Editing a minibinder against a DUF4188 domain-containing protein

The target is a DUF4188 domain-containing protein from Microbacterium.

Target sequence: MRSKPERLTHDYDGELVVFLIGMRINRWSRVRDWWPTFTAMPPMIRELMSDPDSGAVGYRLFGLPRTPSVLLYWTSLDKLYEYASNPDAKHRPAWGAFNRRARTANGSVGIWHETFVVERAETLYYAMPPTGLGAATALKPVTKKHASDRMHEGRTAPA

Starting binder: DDDDDDDDDSRKERRKRMRKLMKIMSKELQKIIEKFLGSKGGDPDTRELVAFLRAFKKIFAIIAEAL

The two are predicted to dock like this:
Amino acid sequence: MRSKPERLTHDYDGELVVFLIGMRINRWSRVRDWWPTFTAMPPMIRELMSDPDSGAVGYRLFGLPRTPSVLLYWTSLDKLYEYASNPDAKHRPAWGAFNRRARTANGSVGIWHETFVVERAETLYYAMPPTGLGAATALKPVTKKHASDRMHEGRTAPA
Amino acid sequence: DDDDDDDDDSRKERRKRMRKLMKIMSKELQKIIEKFLGSKGGDPDTRELVAFLRAFKKIFAIIAEAL
Repeated sequence: MRSKPERLTHDYDGELVVFLIGMRINRWSRVRDWWPTFTAMPPMIRELMSDPDSGAVGYRLFGLPRTPSVLLYWTSLDKLYEYASNPDAKHRPAWGAFNRRARTANGSVGIWHETFVVERAETLYYAMPPTGLGAATALKPVTKKHASDRMHEGRTAPA
Repeated sequence: DDDDDDDDDSRKERRKRMRKLMKIMSKELQKIIEKFLGSKGGDPDTRELVAFLRAFKKIFAIIAEAL
């Protein structure tokens, strides 16, 4: 009989900001409009993840194939704003190109972003590899002492 | 082309062009993937990124075969 998987949750109490940024490829044939924006995302992610002072601690990718999107976990809103407005060329190609290409693409590429300052986070990982906020910060077992305010007991699950 | 003129020859040429484009994009995407892997065995920070790019490459191949 297999041992049952452990229920895990994140172990992080600091400032938390969730930033989502993405695109929609409205017209696939307009490669000159969307390819530069799409290919700017990988260097941006690598730059943020490899710099321990960036403030970005993890990411998720989603939206295949038409809406490639990135969710970034930040430990500082100030660091997020600093990156977003940074005149340094190594930060600007992904972000600046994203906005500039959208303005000149005449609707063939959509862009969007959302910033959430997180007051409270609740997470559950069951039979999952390290992922999400838990992988970005740290994981711990869910204990019975923490179960007194479980959102799954008599509550609607979050969306 | 913003003009939606759908005679048979025009549609066939657009499909051929799109198929060729998808193949080119797949090759360029492979170059990006190799650059991340060629920097010494898949940095854990980029593992999800590489998996995402590979999934995107597979989608381009599927689209090319359907055209």

All structures and binding effects described here are computed predictions, and none has been measured.

Q: M25A/D45T/E48D edits both binder helices. In helix 1, Met25 rests on target Val31 and Trp35. In helix 2, Asp45 meets target Met49 and Tyr59, while Glu48 touches target Tyr59, salt-bridges to Arg60 and hydrogen-bonds to the Leu61 backbone. Can this variant out-bind the starting design, the first reference?

A: No, it is predicted to fall far short, with no reliable bound pose. Shortening side chains on both helices may remove too much support at once, but no single edit can be blamed.

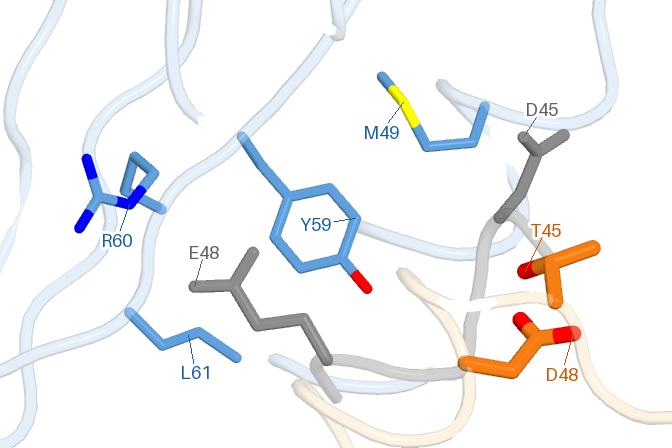
E48D and D45T near target Met49, Tyr59, Arg60 and Leu61, with old side chains gray, new ones orange and target residues blue. In every panel, a dashed line is a polar contact in that particular model; only those that persist from model to model count as bonds in the text.

Q: In helix 1, Leu29 grazes target Trp35 and Phe38, Ile32 meets target Thr39, and Lys35 brushes target Arg46. In helix 2, Phe52 lies against target Leu61, Phe62, Leu64 and Pro68. Does L29I/I32Q/K35Y/F52L gain or lose affinity?

A: It loses a great deal of predicted affinity and cannot be placed reliably. Leucine may cover that hydrophobic patch less well than a phenyl ring, though the other edits could contribute.

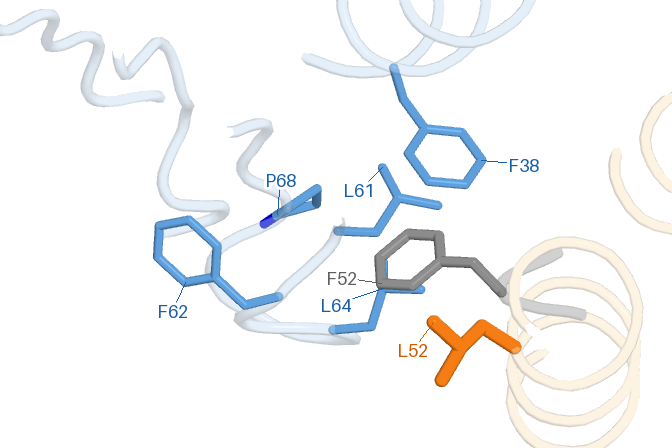
F52L with target Phe38, Leu61, Phe62, Leu64 and Pro68.

Q: E48D/F56M, in helix 2, shortens the glutamate paired with target Arg60 and replaces a ring nestled among target Trp28, Phe38, Leu64, Pro65 and Pro68. Would it outcompete the reference?

A: Yes, by a large predicted margin, and it becomes the reference. Asp48 keeps only the packing against target Tyr59, and Met56 keeps all the ring's partners except Pro68. Flexible methionine may fit this nonpolar patch more comfortably, though neither edit is tested alone. The Arg60 salt bridge appears dispensable.

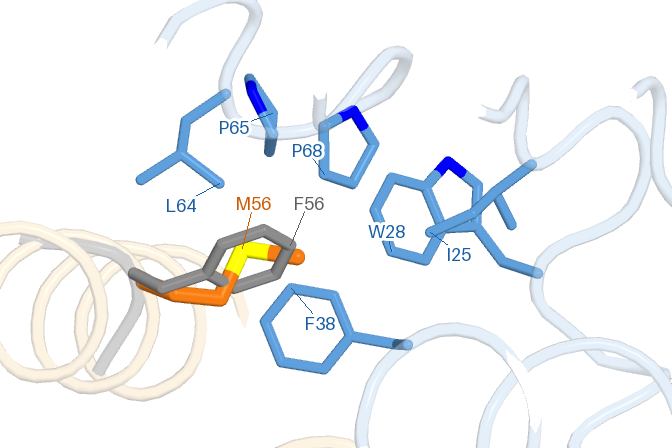
F56M with target Trp28, Phe38, Leu64, Pro65 and Pro68.

Q: L21A/L29A trims two helix 1 leucines, the first lying on target Val31 and the second on target Trp35 and Phe38. Can it out-bind the reference?

A: No, it is predicted to fall far short, and no dependable pose emerges. Alanine probably cannot reach the hydrophobic surface that one or both leucines cover.

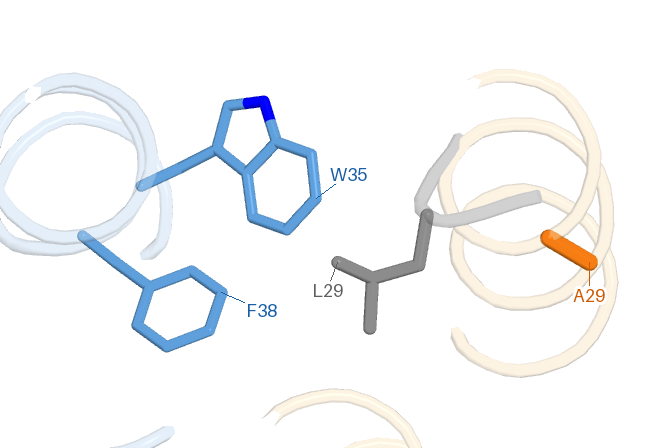
L29A with target Trp35 and Phe38.

Q: Met18 in helix 1 contacts target Trp28 and Ser29, while Arg47 in helix 2 only skims target Tyr59. Does M18I/R47G gain or lose affinity?

A: Its computed affinity drops sharply, leaving the pose uncertain. Glycine may destabilize helix 2, and branched isoleucine may lack methionine's reach.

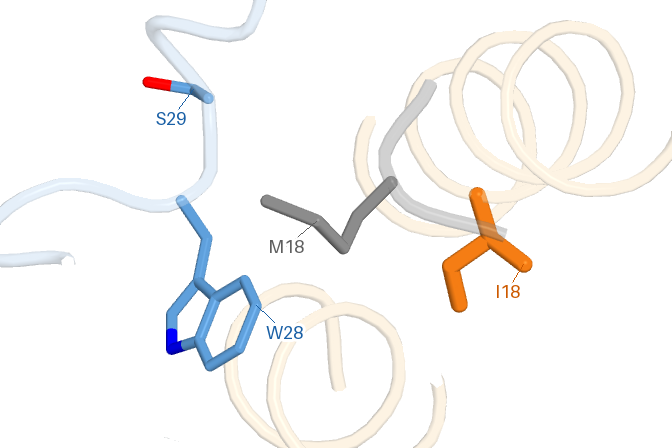
M18I with target Trp28 and Ser29.

Q: Binder Met25 now touches target Val31, Trp34 and Trp35. In helix 2, Asp48 meets target Tyr59, and Leu49 sits among target Pro42, Ile45, Tyr59 and Leu61. Would M25F/D48I/L49W outcompete the reference?

A: No, it is expected to lose. The binder shifts, with Phe25 missing target Trp34, Ile48 leaving target Tyr59, and Trp49 settling against target Met41, Leu61, Leu64 and Pro68. Tryptophan may be too bulky for the leucine's place.

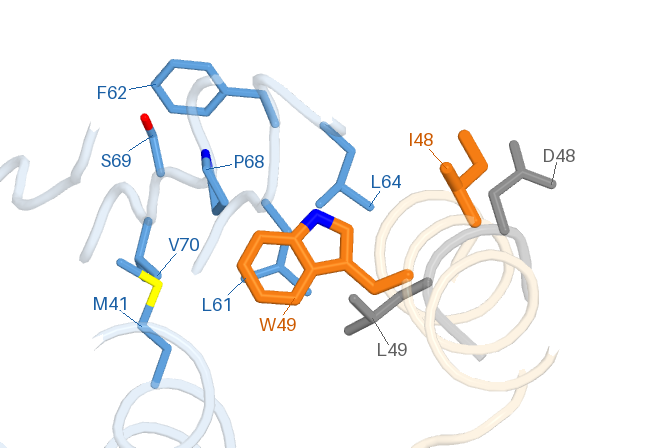
L49W and D48I with target Met41, Leu61, Leu64 and Pro68.

Q: M25I/E28S/D45Q/F52H alters two helix 1 contacts with target Trp35, the aspartate that makes a backbone hydrogen bond with target Tyr59, and the ring covering target Leu61 and Leu64. Can it out-bind the reference?

A: No, it falls short in the prediction. In a shifted pose, Ile25 meets target Trp34 and Phe38, Ser28 stays on target Trp35, and Gln45 touches target Met49. His52 hydrogen-bonds to target Tyr59 but leaves Phe62, Leu64 and Pro68, suggesting that a polar ring suits this patch poorly.

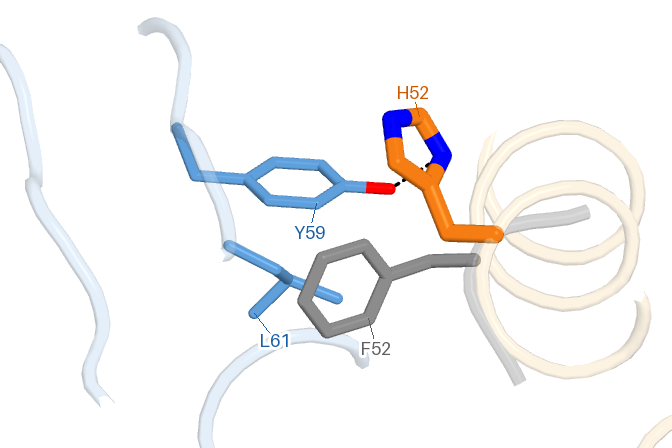
F52H with target Tyr59 and Leu61.

Q: Lys35 in helix 1 scarcely reaches target Arg46, and Asp48 in helix 2 rests on target Tyr59. Does K35Y/D48A gain or lose affinity?

A: It loses much of its predicted affinity. Tyr35 lies against target Arg46, but Ala48 leaves target Tyr59, and the binder shifts out of helix 1 contacts with target Ser29, Val31 and Trp34. New contacts, including a salt bridge from binder Asp45 to target Arg60, apparently do not compensate.

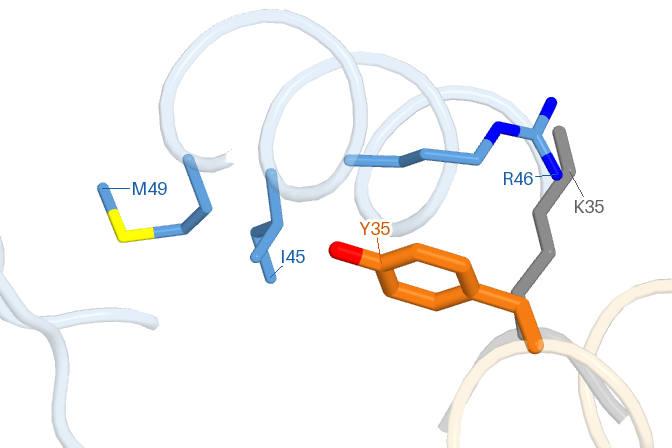
K35Y with target Ile45, Arg46 and Met49.

Q: In helix 1, Leu29 covers target Trp35 and Phe38, and Phe36 covers target Pro42 and Arg46. In helix 2, Leu49 and Phe52 share the surface around target Leu61. Would L29N/F36Q/L49I/F52E outcompete the reference?

A: No, it is predicted to lose heavily, with no trustworthy pose. Three hydrophobic side chains become polar or charged, which probably makes them costly to bury.

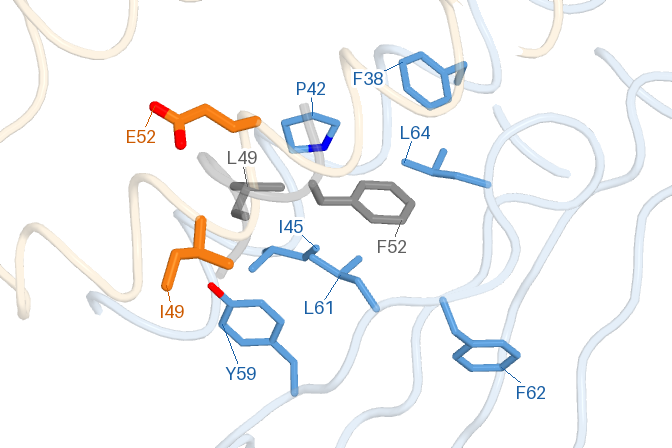
F52E and L49I with target Phe38, Pro42, Ile45, Leu61 and Leu64.

Q: M25F/T46I/I59V changes the helix 1 methionine beside target Val31, Trp34 and Trp35, plus two helix 2 residues, Thr46 on target Arg46 and Ile59 on target Pro65. Can it out-bind the reference?

A: No, its modelled binding is far weaker. Without a reliable pose, the contacts cannot show which edit is responsible.

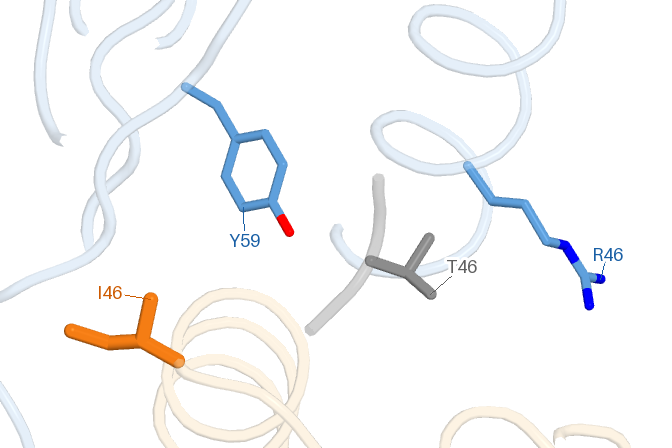
T46I with target Arg46 and Tyr59.

Q: In helix 1, Met18 touches target Trp28 and Ser29, Met22 has no lasting contact, and Phe36 lies on target Pro42 and Arg46. Thr46 in helix 2 also meets that arginine. Does M18F/M22L/F36Y/T46N gain or lose affinity?

A: It gains predicted affinity, and all four edits enter the reference. Phe18 adds target Val31 to its partners, Tyr36 preserves the old ring's contacts, Leu22 still has no regular partner, and Asn46 only grazes target Arg46 and Tyr59. Broader hydrophobic coverage by Phe18 may help, but its contribution is not isolated.

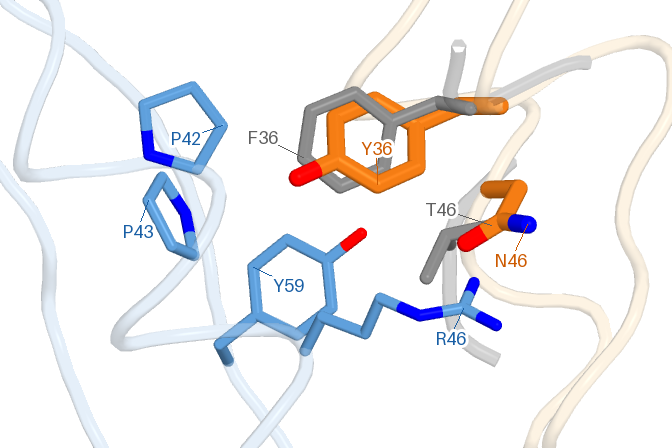
F36Y and T46N with target Pro42, Pro43, Arg46 and Tyr59.

Q: M25S/S39D replaces the helix 1 methionine against target Val31, Trp34 and Trp35, and a loop serine with no persistent contact. Would it outcompete the reference?

A: No, it is expected to lose by a wide margin, and its placement is unresolved. Lost packing, the new loop charge or their combination could be responsible.

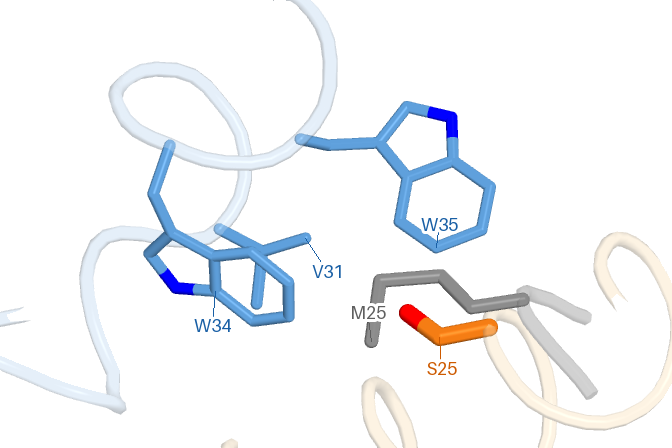
M25S with target Val31, Trp34 and Trp35.

Q: Binder Leu29 touches target Trp35. Along helix 2, Leu49 meets target Pro42 and Leu61, Met56 meets target Trp28, Trp34, Phe38 and Leu64, and Ile59 meets target Trp28, Leu64 and Pro65. Can L29H/L49D/M56R/I59M out-bind the reference?

A: No, it is predicted to fall far short, with no convincing pose. Asp49 and Arg56 would bring binder charges onto a nonpolar surface, where shedding their water is likely expensive.

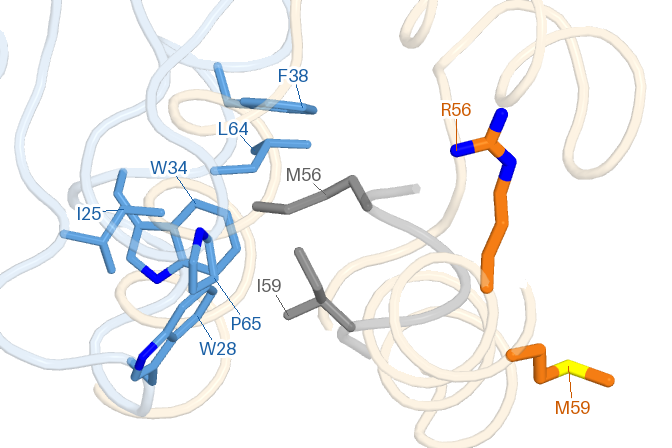
I59M and M56R with target Trp28, Trp34, Phe38, Leu64 and Pro65.

Q: Tyr36 in helix 1 rests on target Pro42 and Arg46, Gly41 in the binder's loop has no regular partner, and Phe52 in helix 2 spans target Phe38, Leu61, Phe62, Leu64 and Pro68. Does Y36F/G41V/F52K gain or lose affinity?

A: Predicted affinity falls steeply, and the binder docks differently. Phe36 adds target Pro43 and Val41 brushes target Arg46, but Lys52 holds none of the ring's contacts. Losing that aromatic anchor is the likeliest cause, though valine may also constrain the loop.

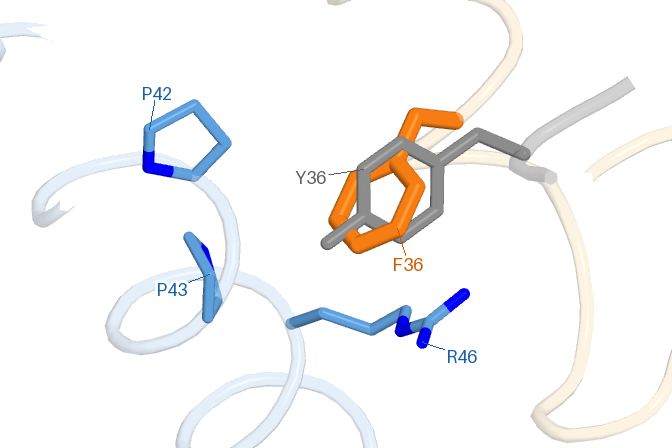
Y36F with target Pro42, Pro43 and Arg46.

Q: I24K/S26V changes two helix 1 residues that make no consistent contact with the target. Would it outcompete the reference?

A: No, it is predicted to lose. Neither new side chain engages the target, yet contacts change elsewhere: binder Phe18, Met25 and Leu49 lose target Val31, Trp34 and Leu61, respectively, while others form. The effect is presumably indirect, perhaps through helix packing.

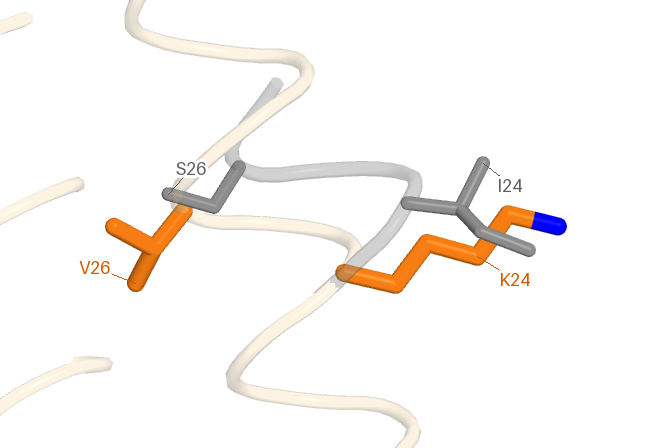
I24K and S26V on the binder, with no target residue near enough to draw.

Q: Met25 in helix 1 lies against target Val31, Trp34 and Trp35. In helix 2, Asp45 makes a backbone hydrogen bond with target Tyr59, and Phe60 touches target Trp34 and Trp35. Can M25S/D45V/F60M out-bind the reference?

A: Yes, the prediction says it can, and it becomes the reference. Ser25 and Met60 keep only target Trp35, while Val45 tucks against target Arg46, Met49 and Tyr59. Binder Asp43 gains a salt bridge to target Arg46, and binder Asp48 a hydrogen bond to target Tyr59. These gains may outweigh the lost packing, though the edits are not separated. M25S also appears in an earlier losing variant, so its company seems to matter.

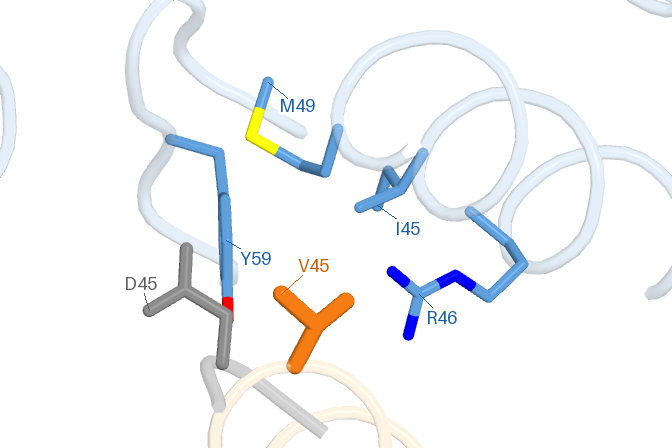
D45V with target Ile45, Arg46, Met49 and Tyr59.

This last variant is the best overall and is predicted to bind far better than the start. It carries M18F/M22L/M25S/F36Y/D45V/T46N/E48D/F56M/F60M.

Final binder: DDDDDDDDDSRKERRKRFRKLLKISSKELQKIIEKYLGSKGGDPVNRDLVAFLRAMKKIMAIIAEAL

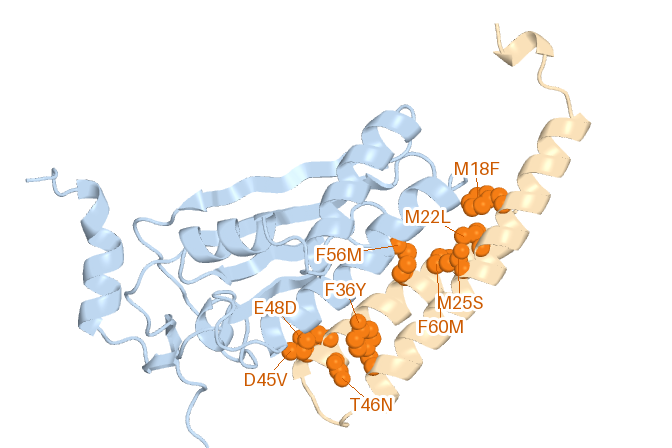
The whole final complex, with the target pale blue, the binder pale orange and side chains that differ from the start as orange spheres.

The predictions favor a largely hydrophobic face across both binder helices, though grouped edits make each preference an inference. On helix 2, they favor leucine at 49 against target Pro42 and Ile45, phenylalanine at 52 against target Phe38, Leu61, Leu64 and Pro68, and flexible methionine at 56 against target Trp28, Phe38 and Leu64. On helix 1, they favor aromatic rings at 18 and 36, beside target Trp28 and Pro42 respectively, and leucines at 21 and 29 for target Val31 and Trp35. Position 25 can be small in a suitable setting.

Around target Arg46 and Tyr59, the predictions favor mixed chemistry from the binder: nonpolar valine at 45, aspartates at 43 and 48, and a hydrogen-bonding asparagine at 46. They disfavor charged or polar side chains at binder positions 29, 49, 52 and 56, tryptophan at 49, nonpolar replacements at 48, trimming both helix 1 leucines to alanine, and possibly glycine within helix 2.